Editing an antibody against a plant lectin domain

The starting design is an antibody Fv that sits across two short helices and the adjoining loops of its target, the SUEL-type lectin domain of Arabidopsis thaliana beta-galactosidase 13. Nothing here is measured: structures and effects on binding are all computed.

Target: DDVHLTANLKCSGTKKISAVEFASFGNPNGTCGNFTLGSCNAPVSKKVVEKYCLGKAECVIPVNKSTFEQDKKDSCPKVEKKLAVQVKCG

Starting design: VH: QVQLVQSGAEVKKPGSSVKVSCKASGYTFTSHGISWVRQAPGQGLEYLGIISPYNGNTNYNEKFKGRVTITADKSTSTAYMELSSLRSEDTAVYYCARDNFRDIPGLINLRVWGQGTMVTVSS VL: DVVMTQSPLSLPVTLGQPASISCRSSQSLDDSDGYALVYWFQQRPGQSPRRLIYEVSDRSSGVPDRFSGSGSGTDFTLKISRVEAEDVGVYYCMQDSVSGPTFGQGTKLEIK

Co-folded model of the target and the binder:
Amino acid sequence: DDVHLTANLKCSGTKKISAVEFASFGNPNGTCGNFTLGSCNAPVSKKVVEKYCLGKAECVIPVNKSTFEQDKKDSCPKVEKKLAVQVKCG
Amino acid sequence: QVQLVQSGAEVKKPGSSVKVSCKASGYTFTSHGISWVRQAPGQGLEYLGIISPYNGNTNYNEKFKGRVTITADKSTSTAYMELSSLRSEDTAVYYCARDNFRDIPGLINLRVWGQGTMVTVSS
Amino acid sequence: DVVMTQSPLSLPVTLGQPASISCRSSQSLDDSDGYALVYWFQQRPGQSPRRLIYEVSDRSSGVPDRFSGSGSGTDFTLKISRVEAEDVGVYYCMQDSVSGPTFGQGTKLEIK
């Protein structure tokens, strides 16, 4: 986790992030509007994104194991991990 | 081995301030947040707030916002909690605890605890 | 604020027998995927608290497998399959799903 990868989310105008519709740290599939879980997913992903983003006009989420995987043994050690997030602005 | 060692007991008068230290060892100080929790005699646990030594960000329990200040000194691997305008109901054991997450607002996890510091507020 | 209510508040148990501690929240702690941030701590007499369980059911390193956590929604449970003498102390649940962390009031486990 020495790389500074981030996910940057921003609502237009005066809107704020009102809901997290999808979040997965692991190997999610698809694109915006059609995200699905892959075989590897940190179960806490949505709660983490909510802590960073709910009620805010914009947020910056670190994309790394330390942010999404607490003391858990990595059950997917050979999977290149990424974050997919879809939020609702309101 | 990860350790959090806190400063010694304090006796304070109402209206004054107290600053408790928490020296960390056995890990990279900036890799984890430091939280503070208190326990009044015979009572349960109450969360005060957290600091990220990595970037200096803090998050405080709203009940204590304005009275609590949490800081960290990277050069000594020490976190501090200062509580001002002390009242008798602030008498408690104050604990520091390490979390699993480096950055705030990350998850609060309270993995490793210091030994506690008794603060007594009396006239 | 989310209120975490533990029961029982006092739990006398015979050595070797199971024990169960309940924690109920004032609102659901699950996200839409059914995951919650609920933790259990043990405080032995005269000691600092020790984290036993994180994320509802995951044991911290060094915690014996006789301790298990479960639950969802508003109802969460810590179980000890066979109580040992060193298990005496006060047990606290904590949530971090909603509006920052809040603790239950504690359950004192004693050997009878």
């Amino acid at each position: 986790d020495d790389v500074h990868l981030t996910a940057n989310l921003k609502c237009s105008g005066t809107k704020k992030i009102s809901a997290v519709e999808f979040a997965s740290f692991g190997n999610p599939n698809g694109t915006c509007g059609n995200f699905t879980l892959g075989s590897c997913n940190a179960p806490v992903s949505k709660k983490v994104v909510e802590k960073y983003c709910l009620g805010k006009a914009e947020c910056v989420i670190p994309v790394n194991k330390s942010t999404f995987e607490q003391d858990k043994k990595d059950s997917c050690p050979k999977v290149e991990k990424k974050l997919a997030v879809q939020v609702k602005c309101g | 081995q990860v350790q959090l060692v806190q400063s010694g007991a304090e006796v304070k008068k109402p209206g004054s301030s107290v600053k408790v230290s928490c020296k960390a060892s056995g890990y990279t100080f900036t890799s984890h947040g430091i939280s503070w929790v208190r326990q009044a005699p015979g009572q349960g646990l109450e969360y005060l707030g957290i600091i990220s030594p990595y970037n200096g960000n803090t998050n405080y329990n709203e009940k204590f916002k304005g009275r609590v200040t949490i800081t960290a000194d990277k050069s000594t691997s020490t976190a501090y909690m200062e509580l001002s305008s002390l009242r008798s109901e602030d008498t408690a054991v104050y604990y520091c605890a390490r979390d699993n997450f480096r950055d705030i607002p990350g998850l609060i996890n309270l993995r490793v605890w210091g030994q506690g510091t008794m603060v007594t507020v009396s006239s | 604020d989310v209120v975490m209510t533990q029961s029982p508040l006092s739990l006398p148990v015979t050595l070797g027998q199971p024990a169960s501690i309940s924690c109920r929240s004032s609102q659901s702690l699950d996200d839409s995927d059914g995951y919650a941030l609920v933790y259990w701590f043990q405080q032995r007499p005269g000691q600092s608290p020790r984290r036993l369980i994180y994320e509802v059911s995951d044991r911290s390193s060094g915690v014996p497998d006789r301790f298990s956590g479960s639950g969802s929604g508003t109802d969460f449970t810590l179980k000890i399959s066979r109580v040992e003498a060193e298990d005496v102390g006060v047990y606290y649940c904590m949530q971090d799903s909603v509006s920052g962390p809040t603790f239950g009031q504690g359950t004192k486990l004693e050997i009878k």

Numbering runs sequentially along each chain. Binder residues are marked VH or VL, and unmarked residues belong to the target.

In CDR-H3, VH Leu107 rests against Val44, Val48, Lys51 and Gln70. Charges pair up around it: VL Asp33 with Lys46, VL Asp96 with Lys51, VL Glu55 and VL Asp58 with Lys72, and VH Arg111 and VL Arg51 with Asp71. This is our first template, the running best on which edits are made.

Problem. What happens if we change VH proline 105 to arginine?

Solution. Predicted binding hardly moves, so the template stays. Arginine keeps proline's contact with Tyr52, loses Lys51 and brings a positive charge near Lys56, apparently at little net cost.

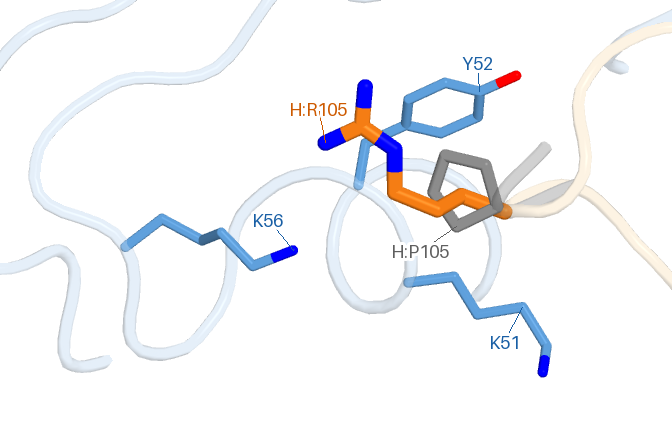
VH proline 105 (gray) to arginine (orange), with target Lys51, Tyr52 and Lys56 (blue). Dashes in these pictures mark polar contacts in a single prediction; a bond that most other predictions lack is treated as absent in the text.

Problem. What about VH glycine 106 to methionine, VH leucine 107 to histidine and VL leucine 29 to glutamate?

Solution. The set is predicted to impair binding. Methionine and glutamate hydrogen-bond through their backbones. Histidine bonds to Gln70 but gives up Val48 and Lys51, and VH Arg111 loses its salt bridge. Either loss could matter.

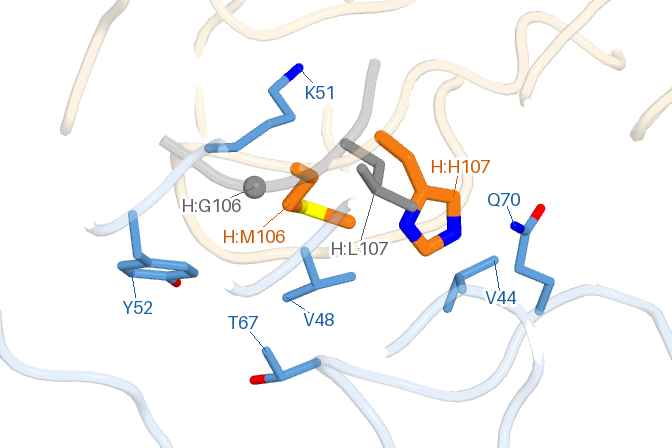
VH leucine 107 to histidine and VH glycine 106 to methionine, with Val48, Lys51 and Gln70.

Problem. How does VH phenylalanine 101 to serine fare?

Solution. It is predicted to improve binding and enters the template. Both side chains only graze Ser66, but hydrogen bonds appear from VH Asn100 to the Ser66 backbone and from VL Tyr39 to Gln70. Removing an underused ring may let other residues settle.

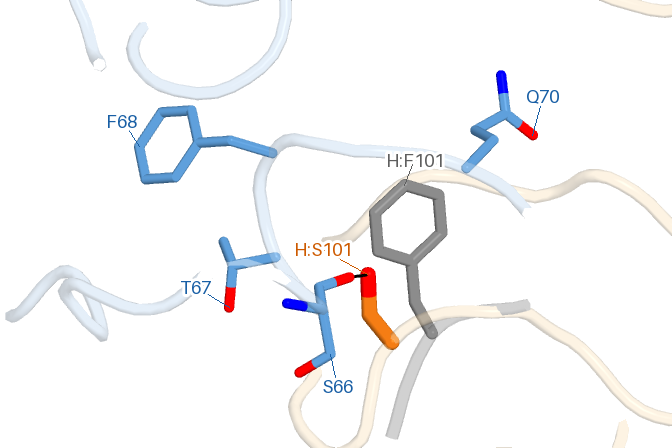
VH phenylalanine 101 to serine, with Ser66 and Thr67.

Problem. What follows from VH asparagine 100 to tyrosine, VH leucine 107 to tryptophan and VL serine 97 to aspartate?

Solution. Together they are predicted to impair binding. Tyrosine bonds to Gln70, tryptophan reaches Thr67 and Phe68, and aspartate's backbone bonds to Lys51. Yet VH Pro105 loses its packing against Lys51 and Tyr52, so the large rings may displace the loop.

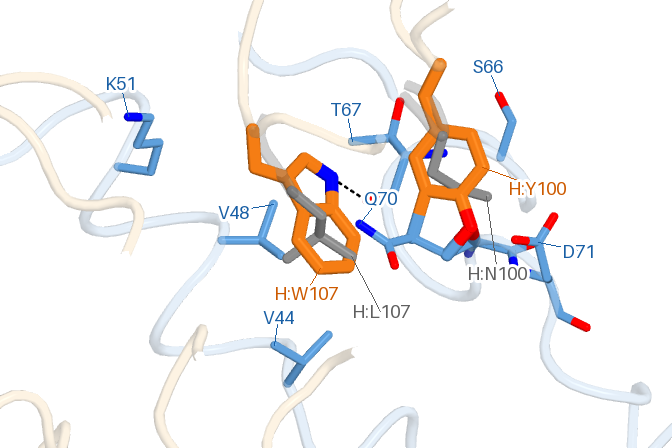
VH leucine 107 to tryptophan and VH asparagine 100 to tyrosine, with Val48, Thr67 and Gln70.

Problem. And VH leucine 107 to serine with VL leucine 29 to glutamine?

Solution. This pair is predicted to impair binding. Glutamine preserves the backbone bond to Lys47. Serine trades packing against Val48 and Gln70 for a hydrogen bond to Gln70, probably leaving nonpolar surface poorly covered.

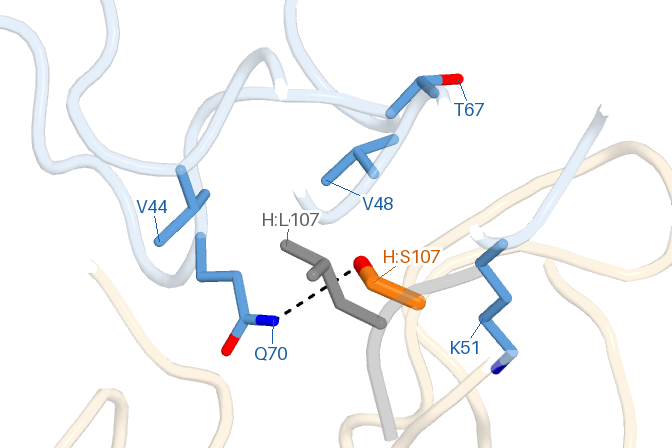
VH leucine 107 to serine, with Val44, Val48 and Gln70.

Problem. What does VH arginine 111 to lysine do?

Solution. Binding is predicted to stay level, and arginine remains. Lysine makes the same salt bridge to Asp71, suggesting that either positive side chain serves.

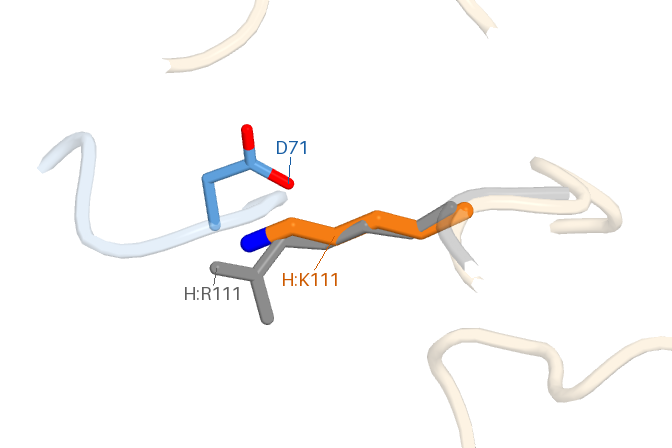
VH arginine 111 to lysine, with Asp71.

Problem. What if we combine VH leucine 107 to asparagine, VL aspartate 31 to tryptophan and VL serine 97 to tyrosine?

Solution. The combination is predicted to impair binding severely. In the template, leucine covers Val48 and aspartate lies against Lys47. The edited binder cannot be placed reliably, so no new contacts can explain the result.

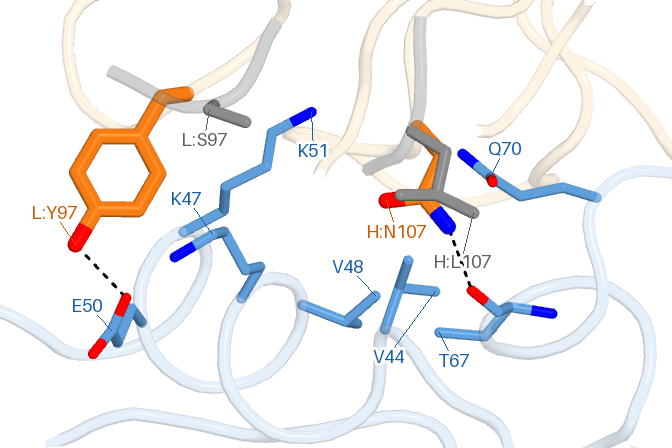
VH leucine 107 to asparagine and VL serine 97 to tyrosine, with Lys47, Val48 and Gln70.

Problem. How about VH asparagine 100 to histidine with VH proline 105 to tyrosine?

Solution. Little change in binding is predicted, and the template stands. Histidine keeps the bond to Ser66 and adds Glu69, while tyrosine stays on Tyr52 and exchanges Lys51 for Lys56. Packing lost by VL may offset these gains.

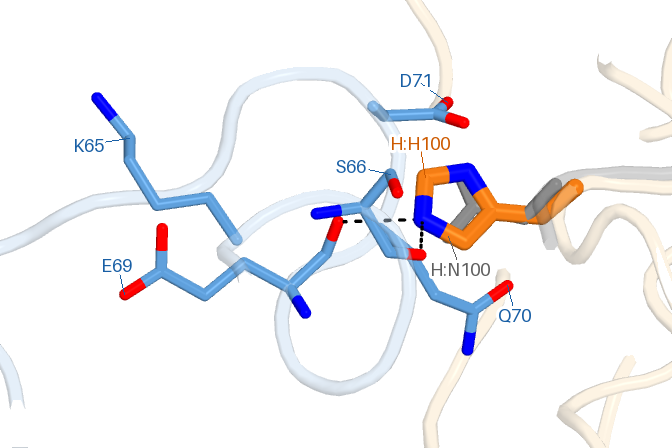
VH asparagine 100 to histidine, with Ser66, Glu69 and Gln70.

Problem. Where do VH asparagine 109 to serine and VL tyrosine 35 to phenylalanine take us?

Solution. They are predicted to improve binding, and both join the template. Phenylalanine covers nonpolar Pro43 and Val44 as tyrosine does. The smaller serine withdraws from Gln70, which gains a hydrogen bond from VL Arg51. We cannot credit either edit alone.

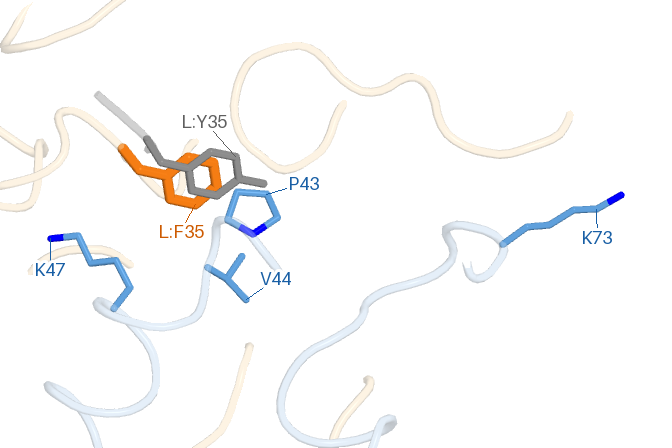
VL tyrosine 35 to phenylalanine, with Pro43 and Val44.

Problem. What comes of VH serine 101 to aspartate, VH proline 105 to serine and VL aspartate 96 to glutamate?

Solution. This trio is predicted to improve binding and is carried forward. VH position 101 switches its hydrogen bond from the Ser66 backbone to Tyr52. The new serine keeps only proline's packing against Tyr52, and glutamate retains the Lys51 salt bridge. VH Leu107 regains Val44 and Lys51, perhaps reflecting a better-seated loop.

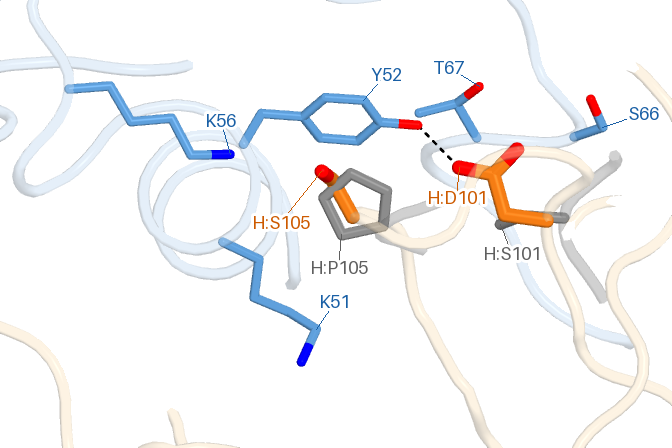
VH proline 105 to serine and VH serine 101 to aspartate, with Lys51, Tyr52 and Ser66.

Problem. What would you expect from VH asparagine 100 to phenylalanine?

Solution. Predicted binding is much the same, so asparagine stays. The ring replaces a hydrogen bond to Ser66 with packing along Ser66, Thr67, Glu69 and Gln70, seemingly an even trade.

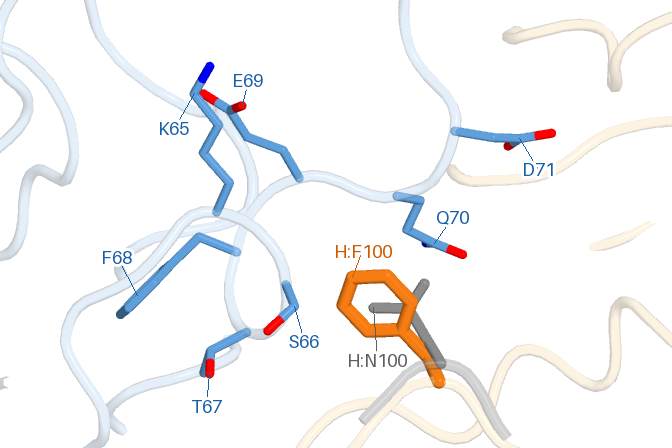
VH asparagine 100 to phenylalanine, with Ser66, Glu69 and Gln70.

Problem. What about VH aspartate 101 to threonine with VL tyrosine 39 to threonine?

Solution. The pair is predicted to leave binding about unchanged and is set aside. VH position 101 moves from Tyr52 to Thr67, and VL position 39 loses Gln70. A new bond from VH Asp103 to Tyr52 may compensate.

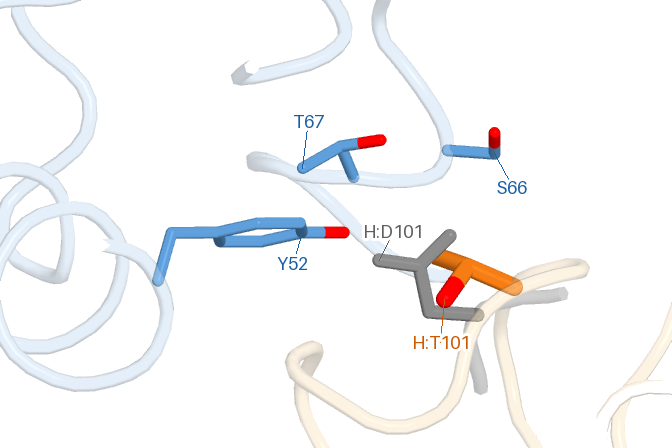
VH aspartate 101 to threonine, with Tyr52 and Thr67.

Problem. How do VH aspartate 101 to methionine, VH leucine 107 to tyrosine and VL phenylalanine 35 to tyrosine fare?

Solution. They are predicted to impair binding greatly. Methionine touches Tyr52 without aspartate's hydrogen bond. Both tyrosines keep the nonpolar contacts, but VH Tyr107 leaves Lys51 for Phe68, and VL loses contacts with Lys47. Extra bulk at the centre may disturb the fit.

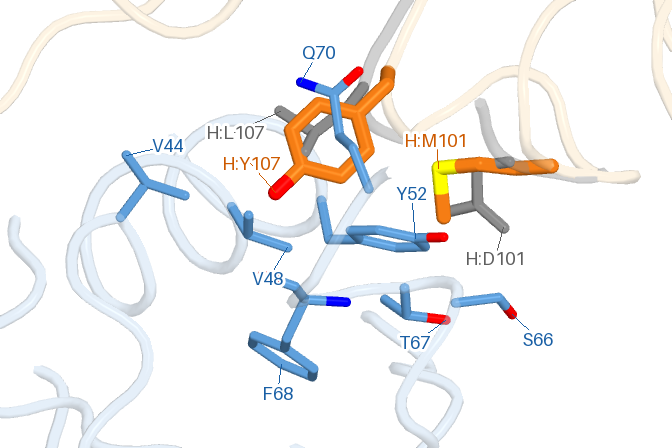
VH leucine 107 to tyrosine and VH aspartate 101 to methionine, with Val48, Tyr52 and Phe68.

Problem. And VH serine 105 to glycine?

Solution. No clear shift in binding is predicted, so serine remains. Glycine only brushes Tyr52, suggesting that serine's packing there contributes little.

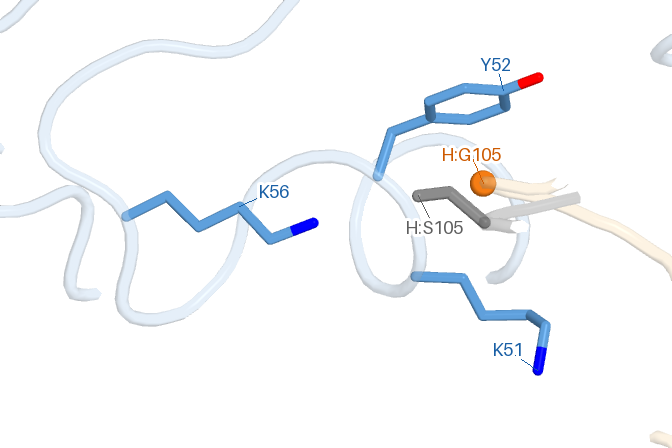
VH serine 105 to glycine, with Lys51 and Tyr52.

Problem. What happens with VH asparagine 100 to threonine and VL aspartate 33 to phenylalanine?

Solution. These edits are predicted to impair binding sharply. The binder adopts a different pose: threonine loses Ser66, and phenylalanine lies against Lys47, Val48 and Lys51 instead of pairing with Lys46. Removing two polar anchors together may unseat it.

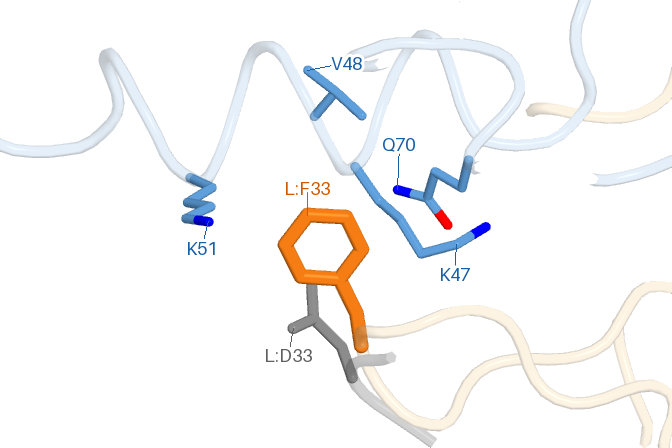
VL aspartate 33 to phenylalanine, the old binder overlaid on the new pose, with Lys47, Val48 and Lys51.

Problem. What do VH serine 109 to threonine and VL glutamate 96 to aspartate do?

Solution. They are predicted to impair binding. In this template serine hydrogen-bonds to Gln70, whereas threonine merely touches it. Aspartate still pairs with Lys51. The added methyl or the shorter acid may shift neighbouring contacts.

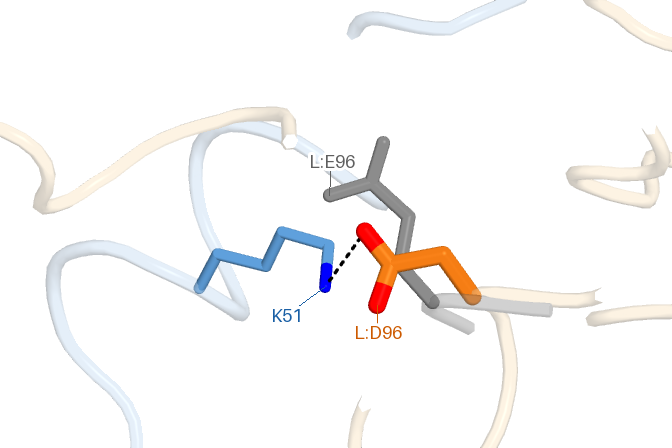
VL glutamate 96 to aspartate, with Lys51.

Problem. What if we return VH aspartate 101 to serine and VL phenylalanine 35 to tyrosine?

Solution. Predicted binding holds steady, as does the template. Serine drops the bond to Tyr52, but VH Asp103 supplies one. Tyrosine adds a bond to Lys73, while VL Asp33 loses its salt bridge. The changes plausibly cancel.

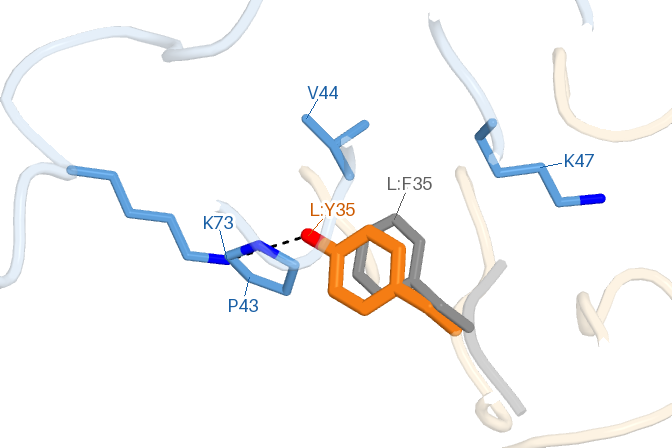
VL phenylalanine 35 to tyrosine, with Pro43, Val44 and Lys73.

Problem. How about VH isoleucine 108 to glutamine with VL serine 97 to aspartate?

Solution. The pair is predicted to improve binding and enters the template. Isoleucine has no stable contact and serine touches Lys47, while both replacements only skim Lys51. That lysine gains a backbone bond from VH Gly106 and packing from VL Val98, so the benefit may be indirect or electrostatic.

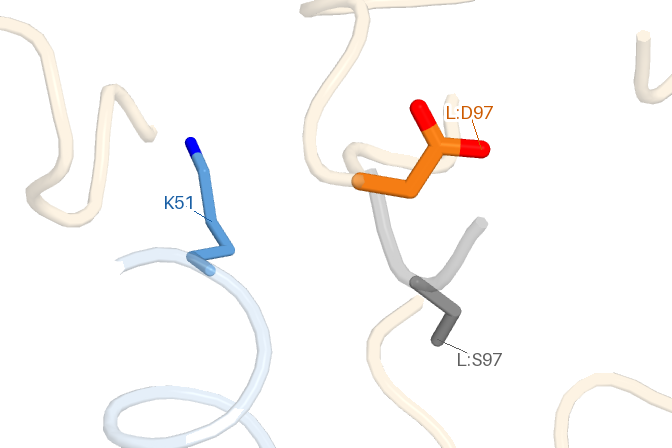
VL serine 97 to aspartate, the old binder overlaid on the new pose, with Lys51.

Problem. What follows from VH asparagine 100 to tyrosine, VH serine 105 to leucine and VL phenylalanine 35 to tyrosine?

Solution. Together they are predicted to impair binding greatly. VH Tyr100 presses against Asp71, leucine cannot keep serine's bond to Lys56, and VL Tyr35 loses Lys47. The VH Arg111 salt bridge and the bonds from VH Ser109 and VL Tyr39 to Gln70 disappear, suggesting a disrupted polar network.

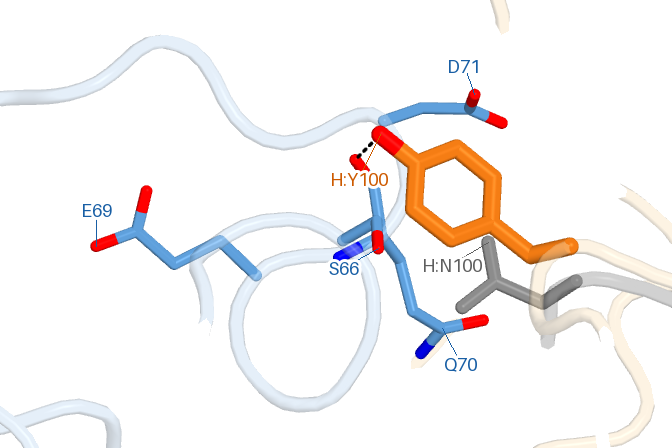
VH asparagine 100 to tyrosine, with Ser66, Gln70 and Asp71.

The best design overall carries VH Asp101, VH Ser105, VH Gln108, VH Ser109, VL Phe35, VL Glu96 and VL Asp97. These edits are predicted to improve binding greatly over the start, and the interface is modelled with confidence.

Final design: VH: QVQLVQSGAEVKKPGSSVKVSCKASGYTFTSHGISWVRQAPGQGLEYLGIISPYNGNTNYNEKFKGRVTITADKSTSTAYMELSSLRSEDTAVYYCARDNDRDISGLQSLRVWGQGTMVTVSS VL: DVVMTQSPLSLPVTLGQPASISCRSSQSLDDSDGFALVYWFQQRPGQSPRRLIYEVSDRSSGVPDRFSGSGSGTDFTLKISRVEAEDVGVYYCMQEDVSGPTFGQGTKLEIK

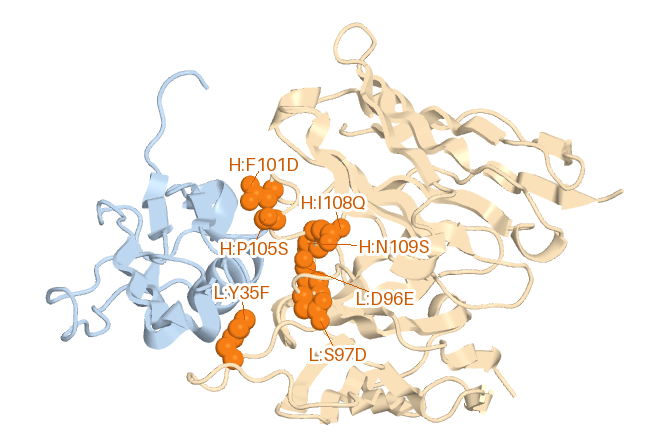
The final complex, target pale blue and binder pale orange, with side chains that differ from the start as orange spheres.

What, then, does this target want? The predictions favor a medium-sized aliphatic side chain against Val44 and Val48, supplied by VH Leu107, and an aromatic ring at VL position 35 over Pro43. Every design with a polar or aromatic replacement for that leucine fares worse, although each carries other edits too.

Around this patch they favor complementary charges: acids at VL positions 33, 55, 58 and 96 for Lys46, Lys72 and Lys51, and bases at VH position 111 and VL position 51 for Asp71. Gln70 takes hydrogen bonds from VH Ser109, VL Tyr39 and VL Glu55, and small polar side chains suit VH position 101.

VH position 105 tolerates variety, and VH position 100 accepts histidine or phenylalanine, though tyrosine and threonine there appear only in poorer designs. The predictions discourage uncovering the valines, removing several polar anchors at once, and adding bulk that wins contacts at the expense of the network around Gln70 and Asp71.